Student: Here is the starting design, an antibody Fv: VH: EVQLLESGGGLVQPGGSLRLSCAASGFTFSNYTMSWVRQAPGKGLEWVSAIGGRGGSTYYADSVKGRFTISRDNSKNTLYLQMNSLRAEDTAVYYCVKGFGRNFVLGFHIMDSWGRGTTVTVSS VL: QSVLTQPPSVSEAPGQRVTIACSGSSSYSIGLLVSWYQQLPGKAPTLLIYYDDYRASGVSDRFSGSKSGTSASLAISGLQSEDEADYYCAAFDSSREAAVFGGGTKVTVL

Its target is ribonuclease P protein component 1 from a Candidatus Bathyarchaeota archaeon: MRTPSNLAYHELIGLPVRVIDPKDNTTVFSGKVVWETKNTLIIISEKGRRLTIPKHHRVFVFKLGDKEVVLKGESIAFRPEDRTGRIDP

Here is the predicted structure of the unmutated complex.
Amino acid sequence: MRTPSNLAYHELIGLPVRVIDPKDNTTVFSGKVVWETKNTLIIISEKGRRLTIPKHHRVFVFKLGDKEVVLKGESIAFRPEDRTGRIDP
Amino acid sequence: EVQLLESGGGLVQPGGSLRLSCAASGFTFSNYTMSWVRQAPGKGLEWVSAIGGRGGSTYYADSVKGRFTISRDNSKNTLYLQMNSLRAEDTAVYYCVKGFGRNFVLGFHIMDSWGRGTTVTVSS
Amino acid sequence: QSVLTQPPSVSEAPGQRVTIACSGSSSYSIGLLVSWYQQLPGKAPTLLIYYDDYRASGVSDRFSGSKSGTSASLAISGLQSEDEADYYCAAFDSSREAAVFGGGTKVTVL
């Protein structure tokens, strides 16, 4: 079950997301996660465009139900199968 | 430049009420999450409450839930904190705090502008 | 309870480097984003560092942040008398939907 405290260890596909430039905290893209690799998050924008977003040097705000969860891209820069199999000690 | 000016502090008996106000200027008020942070005499900082830019989302520390109500009037660029059922442990300087970045997303736990504070004293 | 733990005080001579640790009360928090605040005597706090290691606008590069696992650090290099202050770390506690502060660290320049 995905929660704000464990989202970094769960699958992100299907979540609404905003991509933040951490230098000035502005939203540069928004959309829905459709895929990810070790170093990228692929989203579909509100206009239907497919965007490949680097995880590094980005902050991501995911919508999980009525809550927003903030993750630094470096903290999720793992292959999905490696990240979702990890157990927080 | 960002300016935040708190008012409404004072001396009150336990069980009493106060309403704090914070006048904001120098930024587009409705774009930013706002918070109240307090500091008891000789103690550290304690986050109290936050409100999203449009006023629809509110958040409270467990220590004040049910007793304090945060609100904002974006037409007046003013943040409020209604404090009811006050206790001695609520004695503190209360700071008005602006969140970082536009559109409330990450604002209330990154606190980029602080007012000078207003003092609330609850004496029994 | 989610608590950020800081040493209560640190001291060093001018020109030296100090490091202030900030650790969570639990051993998780990979996604926990840390900010750091300086409070000069008698003044309101000011933001130094956000997102673990980004400096706020106008903050000297003598201040740097880092994070490893469940522990974050603020470093002050080239320590100066005007750096005497209380320093607080802060983070978001997602289970409570709340911001939390560390207990604060008093820096003394000898």

How do the two sit together?

Tutor: Every structure and outcome here comes from computation, with no assay behind it. H: and L: mark the binder's heavy and light chains, target residues have no prefix, and numbering is sequential along each chain.

The light chain supplies most of the interface. In CDR-L2, L:Tyr51 lies against Pro22, Asn25 and Val59 and hydrogen-bonds to Asn25, with L:Tyr50 and L:Tyr54 nearby at Pro22 and Lys23. L:Asp52 and L:Asp53 form salt bridges with Lys72, as L:Glu97 does with Lys67. From CDR-H3, H:Phe100 meets Asn25, H:Val105 rests on Arg18 and Val61, and H:Leu106 touches Val70.

Student: How does predicted binding shift, if at all, with H:p.Arg102Asn, L:p.Gly31Phe and L:p.Leu33Val?

Tutor: It shifts upward, making this candidate the best design so far. H:Asn102 brushes Arg18, where the arginine had no lasting contact. In CDR-L1, L:Phe31 loses the glycine's faint contacts, and L:Val33 only grazes Val70, whereas leucine lay against Val70 and Lys72. These contacts don't explain the gain.

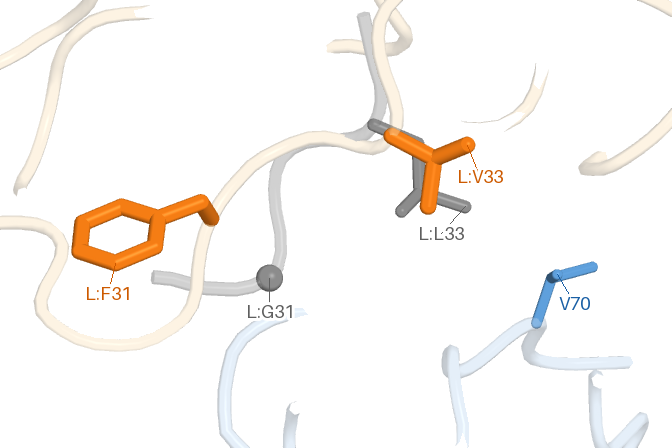
L:p.Gly31Phe and L:p.Leu33Val near Val70, with the old binder laid onto the new pose, old side chains gray, new ones orange and target residues blue. The close-ups each come from a single predicted structure, whose polar contacts are dashed; the text counts only contacts that most of the models share.

Student: Does adding L:p.Glu97Gln tend to improve or spoil modelled binding?

Tutor: It tends to improve it, so the substitution is kept. This CDR-L3 residue gives up its salt bridge, lies along Lys67 and hydrogen-bonds to the Glu68 backbone. An amide can donate a hydrogen bond where a carboxylate cannot, which may be the advantage. The pose also moves: H:Phe100 gains Asp24, L:Phe92 gains Val70, and L:Ser94 trades Pro4 for Val69.

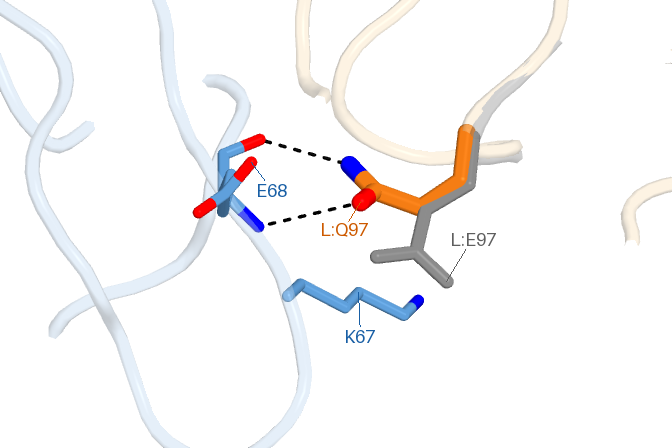
L:p.Glu97Gln beside Lys67 and Glu68, with the old binder laid onto the new pose.

Student: What is the expected affinity change for H:p.Gly101Ala, L:p.Tyr28Ala and L:p.Phe31Ile?

Tutor: A large decrease, so they are dropped. In the best design so far, L:Tyr28 lies across Ser5, Asn6, Tyr9, Asp88 and Pro89, and L:Phe31 now nestles against Ala8, Tyr9 and Ser75. Neither smaller replacement holds a contact, while H:Ala101, like the glycine, only skims Asn25. Lost aromatic packing is a plausible cause, though no substitution is isolated.

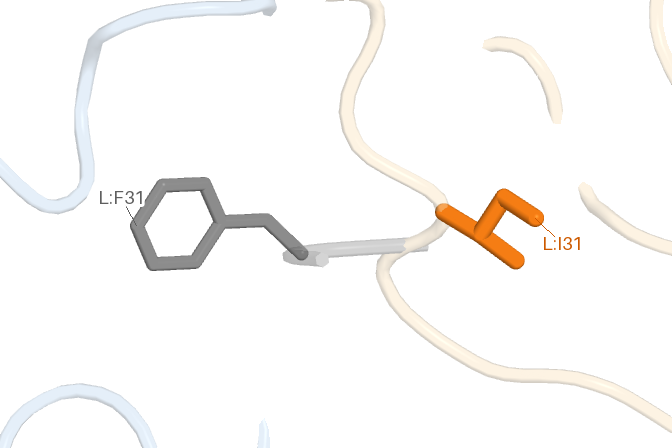
L:p.Phe31Ile, with the old binder laid onto the new pose and no target residue close enough to draw.

Student: Would swapping the best design so far for a candidate with H:p.Val105Gln, L:p.Ile30Leu, L:p.Tyr51Leu and L:p.Tyr54Thr improve our hit?

Tutor: No, a major predicted setback. No reliable pose emerges, so the new contacts are unknown. H:Val105 and L:Ile30 were only lightly engaged, so suspicion falls on the two tyrosines that covered the target's loop around Pro22.

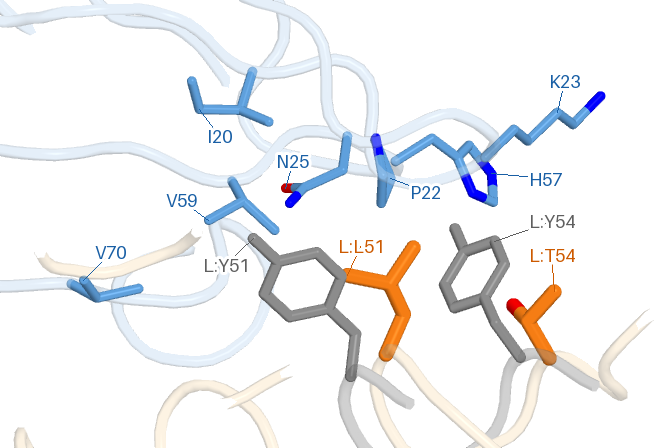
L:p.Tyr51Leu and L:p.Tyr54Thr laid onto the earlier pose, near Pro22, Lys23, Asn25 and Val59.

Student: Which way, if any, does binding move with H:p.Phe100Tyr, L:p.Tyr28Glu, L:p.Phe31Asp and L:p.Tyr54Phe?

Tutor: It is predicted to move sharply downward. H:Tyr100 adds a hydrogen bond to the Lys23 backbone, and L:Phe54 packs as the tyrosine did. But L:Glu28 retains only Ser5, and L:Asp31 leaves Ala8, Tyr9 and Ser75 for glancing contacts nearby. Carboxylates probably suit this partly nonpolar patch poorly, since they are costly to take out of water.

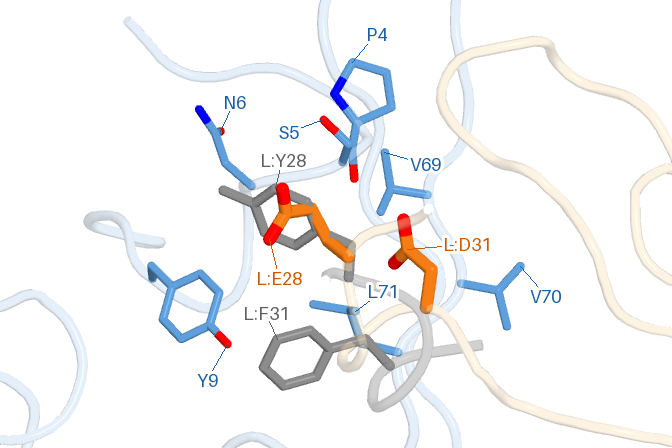
L:p.Phe31Asp and L:p.Tyr28Glu near Ser5, Tyr9, Val69 and Leu71.

Student: Does L:p.Tyr51Phe alone tend to help or spoil binding?

Tutor: It is predicted to spoil it badly. The ring still sits on Pro22, Asn25 and Val59, but the hydrogen bond to Asn25 disappears, along with the residue's backbone bond to Lys72. A new contact between H:Leu106 and Ile20 doesn't compensate. Only a hydroxyl is removed, which suggests that its bond to Asn25 is an anchor.

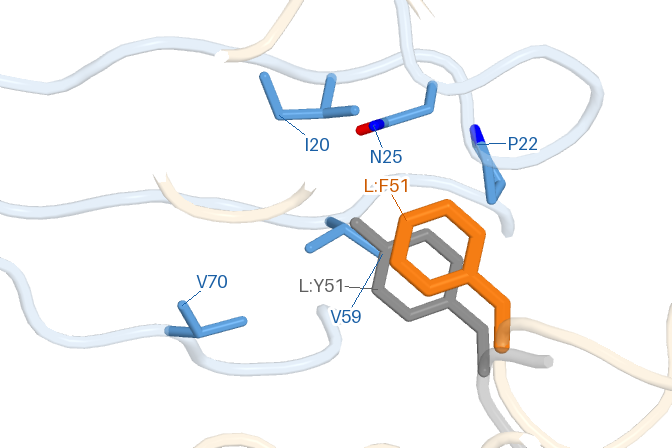
L:p.Tyr51Phe among Ile20, Pro22, Asn25 and Val59.

Student: What affinity change is expected from L:p.Ile30Ser, L:p.Tyr50Glu and L:p.Asp52Tyr?

Tutor: A steep decrease, with no dependable pose. Before, L:Ile30 brushed Tyr9 and Ser75, the framework residue L:Tyr50 hydrogen-bonded to the Lys23 backbone, and L:Asp52 paired with Lys72. A neutral tyrosine cannot replace that salt bridge, which may account for part of the loss.

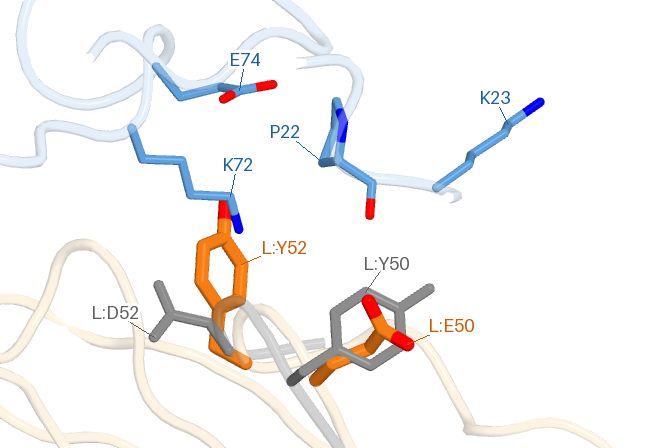
L:p.Asp52Tyr and L:p.Tyr50Glu laid onto the earlier pose, near Pro22, Lys23, Lys72 and Glu74.

Student: Would moving to H:p.Thr33Ala, H:p.Asn103Asp, H:p.Val105Tyr and L:p.Ser94Asn improve our hit?

Tutor: Yes, a predicted improvement, and all four carry forward. Where H:Asn103 only grazed Thr27, H:Asp103 forms a salt bridge with Arg18, rests on Ile20 and bonds backbone to backbone with Asn25. H:Tyr105 lies against Arg18, which the valine scarcely reached. L:Asn94 keeps the serine's Val69 contact, adding Pro4 and a hydrogen bond to the Val70 backbone. H:Ala33, like the threonine, holds no contact. An acid and a ring are both natural partners for arginine, but the credit can't be divided.

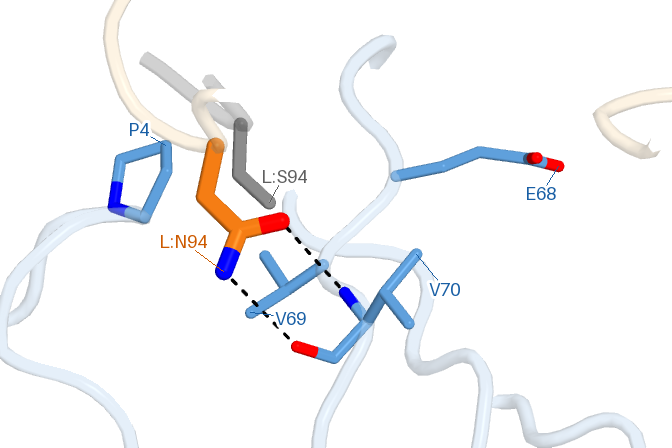
L:p.Ser94Asn beside Pro4, Glu68, Val69 and Val70.

Student: How does computed binding shift with H:p.Tyr32Lys, L:p.Arg96Gln and L:p.Ala99Val?

Tutor: It shifts upward, and this becomes the best design so far. None of these positions steadily touches the target, before or after. Elsewhere, H:Asn102 gains a backbone bond with Asn25 and contact with Thr26, while the L:Tyr51 backbone loses its bond to Lys72. The effect may be indirect, through how the loops settle.

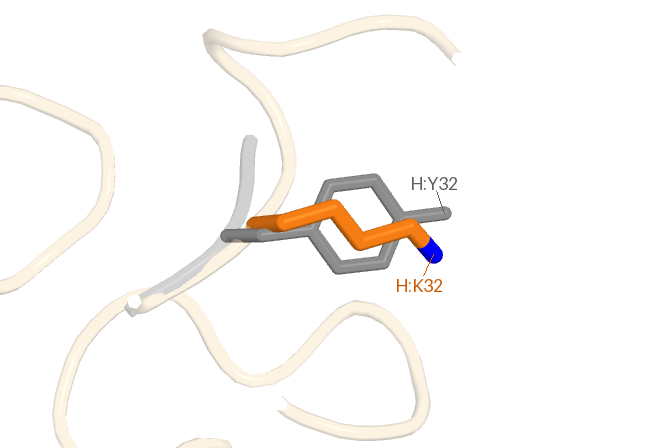
H:p.Tyr32Lys, with no target residue close enough to draw.

Student: Do H:p.Phe100Ile, L:p.Ser27Asp, L:p.Tyr54Val and L:p.Ser95Asp tend to improve or spoil binding?

Tutor: They are expected to spoil it severely. L:Asp95 gains hydrogen bonds to Ser5, and L:Asp27 keeps the contact with Pro89. However, H:Ile100 loses Asp24, L:Val54 loses Lys23 and hardly reaches Pro22, and H:Asp103 lets go of Ile20 and Asn25. Smaller branched side chains probably cover this target loop less well than the rings do.

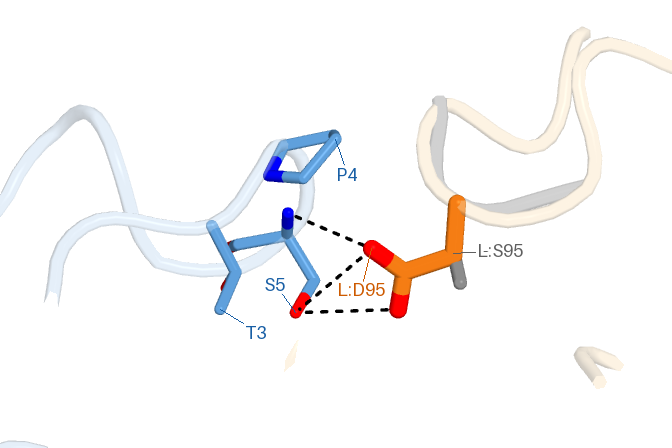
L:p.Ser95Asp near Thr3, Pro4 and Ser5.

Student: What is the expected affinity change for L:p.Tyr28Phe, L:p.Tyr51Phe and L:p.Tyr54Pro?

Tutor: A large decrease. L:Phe28 loses the tyrosine's packing and its hydrogen bond to Asp88, L:Phe51 again lacks the bond to Asn25, and L:Pro54 leaves Pro22 and Lys23. H:Asp103 also loses Ile20 and Asn25. L:p.Tyr51Phe is very costly alone in an earlier design, so it might be enough to explain this.

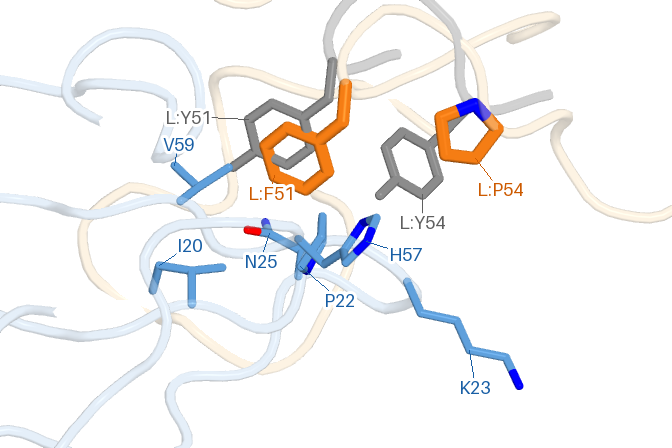
L:p.Tyr51Phe and L:p.Tyr54Pro near Pro22, Lys23, Asn25 and Val59.

Student: Would switching to L:p.Ser27Pro, L:p.Tyr50Asp and L:p.Tyr54Phe improve our hit?

Tutor: No, the prediction is a serious setback. L:Pro27 still touches Pro89, and L:Phe54 still covers Pro22 and Lys23. The visible loss is at L:Asp50, which merely skims Pro22, whereas tyrosine lay against Lys23 and bonded to its backbone. Aspartate is probably too short for that role, although the other substitutions may contribute.

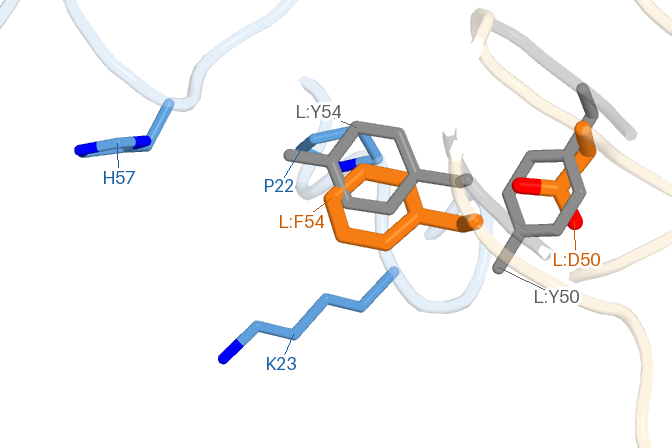
L:p.Tyr54Phe and L:p.Tyr50Asp beside Pro22, Lys23 and His57.

Student: How does binding shift, if at all, with H:p.Gly101Val, L:p.Tyr28Gly, L:p.Phe31Val and L:p.Val33Asp?

Tutor: It shifts far downward in the prediction, and the candidate can't be placed reliably. H:Gly101 had only faint contacts, but both CDR-L1 rings lay against Tyr9 and its neighbours, and L:Val33 rested on Lys72. Removing so much packing at once plausibly unseats that loop.

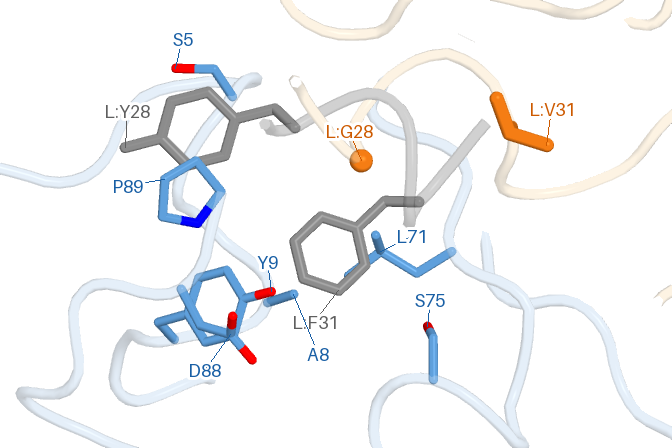
L:p.Tyr28Gly and L:p.Phe31Val with Ala8, Tyr9, Leu71 and Asp88.

Student: Does L:p.Tyr28His tend to improve or spoil predicted binding?

Tutor: It seems to do neither, so tyrosine stays. Histidine gives up packing against Asn6 and Tyr9, but still touches Ser5 and hydrogen-bonds to both Ser5 and Asp88. Polar contacts can apparently stand in for the larger ring here.

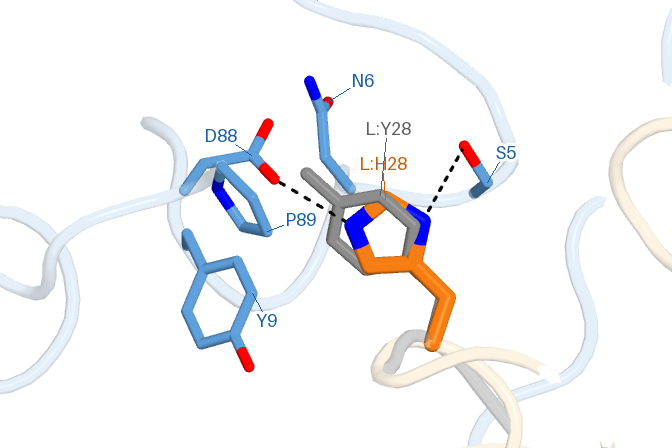
L:p.Tyr28His near Ser5, Asn6, Tyr9 and Asp88.

Student: What affinity change is expected for L:p.Gln97Ser?

Tutor: A decrease, so glutamine stays. Serine hardly reaches Lys67 and loses the bond to the Glu68 backbone, while H:Asn102 loses Thr26. New backbone bonds from L:Tyr51 to Lys72 and L:Ser95 to Lys67 don't make up for it. With glutamate also behind glutamine, this position seems to need both length and a hydrogen-bond donor.

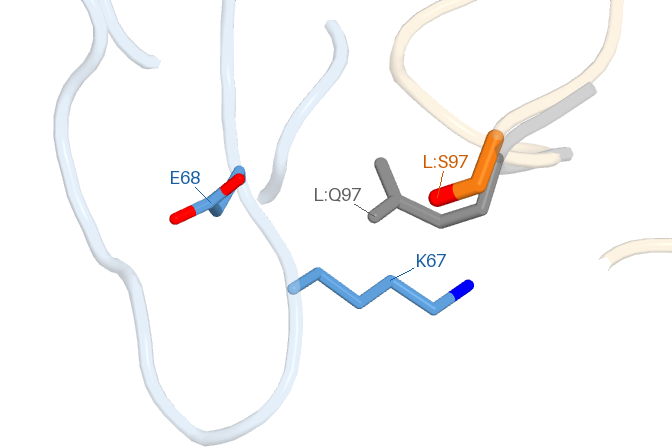
L:p.Gln97Ser beside Lys67 and Glu68.

Student: Would adopting H:p.Phe104Pro, H:p.Tyr105Arg, L:p.Tyr28Asn and L:p.Leu32Met improve our hit?

Tutor: No, it is predicted to be a lateral change, and it isn't kept. H:Arg105 gains a salt bridge with Glu68 but puts positive charge beside Arg18, where the tyrosine packed, so those effects may cancel. H:Pro104 and L:Met32 make no lasting contact, like their predecessors. L:Asn28 retains only Ser5, again suggesting that the large ring there is dispensable.

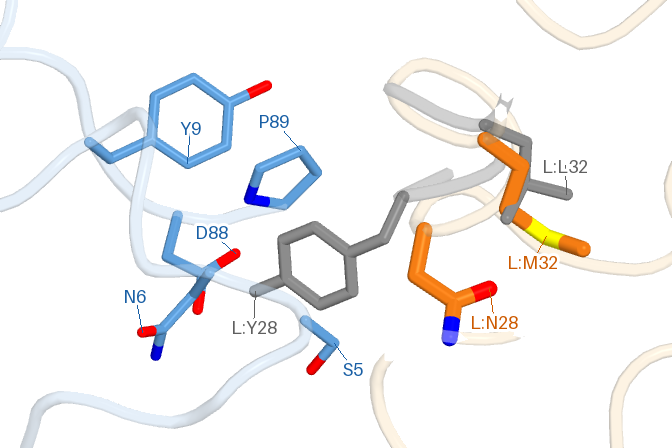
L:p.Tyr28Asn and L:p.Leu32Met with Ser5, Asn6, Tyr9 and Asp88.

Student: How does modelled binding shift with H:p.Tyr105Trp, L:p.Ser27Ile, L:p.Val33Asp and L:p.Tyr54Val?

Tutor: It shifts steeply downward, with no trustworthy pose. Previously H:Tyr105 met Arg18, L:Ser27 met Pro89, L:Val33 met Lys72, and L:Tyr54 covered Pro22 and Lys23. Both L:p.Val33Asp and L:p.Tyr54Val appear in other large losses, making them suspects, but neither is tested alone.

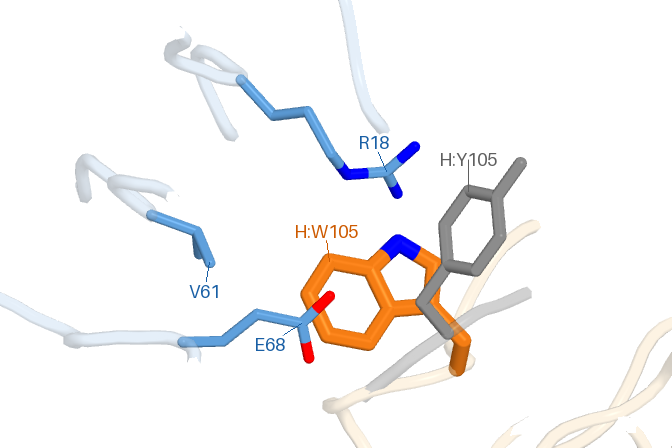
H:p.Tyr105Trp with Arg18, Val61 and Glu68.

Student: Which design comes out best overall?

Tutor: The one combining H:p.Tyr32Lys, H:p.Thr33Ala, H:p.Arg102Asn, H:p.Asn103Asp and H:p.Val105Tyr with L:p.Gly31Phe, L:p.Leu33Val, L:p.Ser94Asn, L:p.Arg96Gln, L:p.Glu97Gln and L:p.Ala99Val. It is predicted to bind far better than the start, with a confidently modelled interface.

Its sequence is: VH: EVQLLESGGGLVQPGGSLRLSCAASGFTFSNKAMSWVRQAPGKGLEWVSAIGGRGGSTYYADSVKGRFTISRDNSKNTLYLQMNSLRAEDTAVYYCVKGFGNDFYLGFHIMDSWGRGTTVTVSS VL: QSVLTQPPSVSEAPGQRVTIACSGSSSYSIFLVVSWYQQLPGKAPTLLIYYDDYRASGVSDRFSGSKSGTSASLAISGLQSEDEADYYCAAFDNSQQAVVFGGGTKVTVL

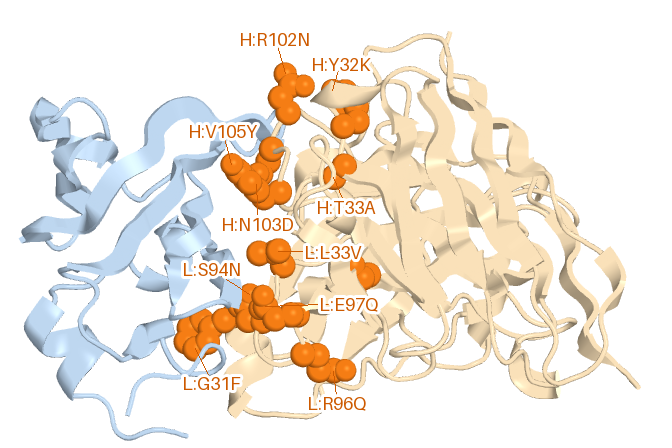
The whole final complex, with the target pale blue, the binder pale orange and side chains that differ from the start as orange spheres.

Student: So what does this target want from a binder?

Tutor: The predictions favor aromatic cover over Pro22 to Asn25, from L:Tyr50, L:Tyr51, L:Tyr54 and H:Phe100, together with well-placed hydrogen bonds. Single substitutions give the firmest support to the L:Tyr51 hydroxyl at Asn25 and the long, neutral amide of L:Gln97 at the Glu68 backbone.

Grouped substitutions point, less certainly, to acids facing the target's bases, with H:Asp103 at Arg18 and L:Asp52 at Lys72. They also favor the nonpolar ring of L:Phe31 against Ala8, Tyr9 and Leu71, and the amide of L:Asn94 at the Val70 backbone. There is some freedom at L:Tyr28, which accepts histidine, and apparently at H:Tyr105.

The predictions argue against removing the L:Tyr51 hydroxyl or shortening L:Gln97. More tentatively, they argue against shrinking the rings around Pro22, or putting aspartate in place of L:Phe31, L:Val33 or L:Tyr50.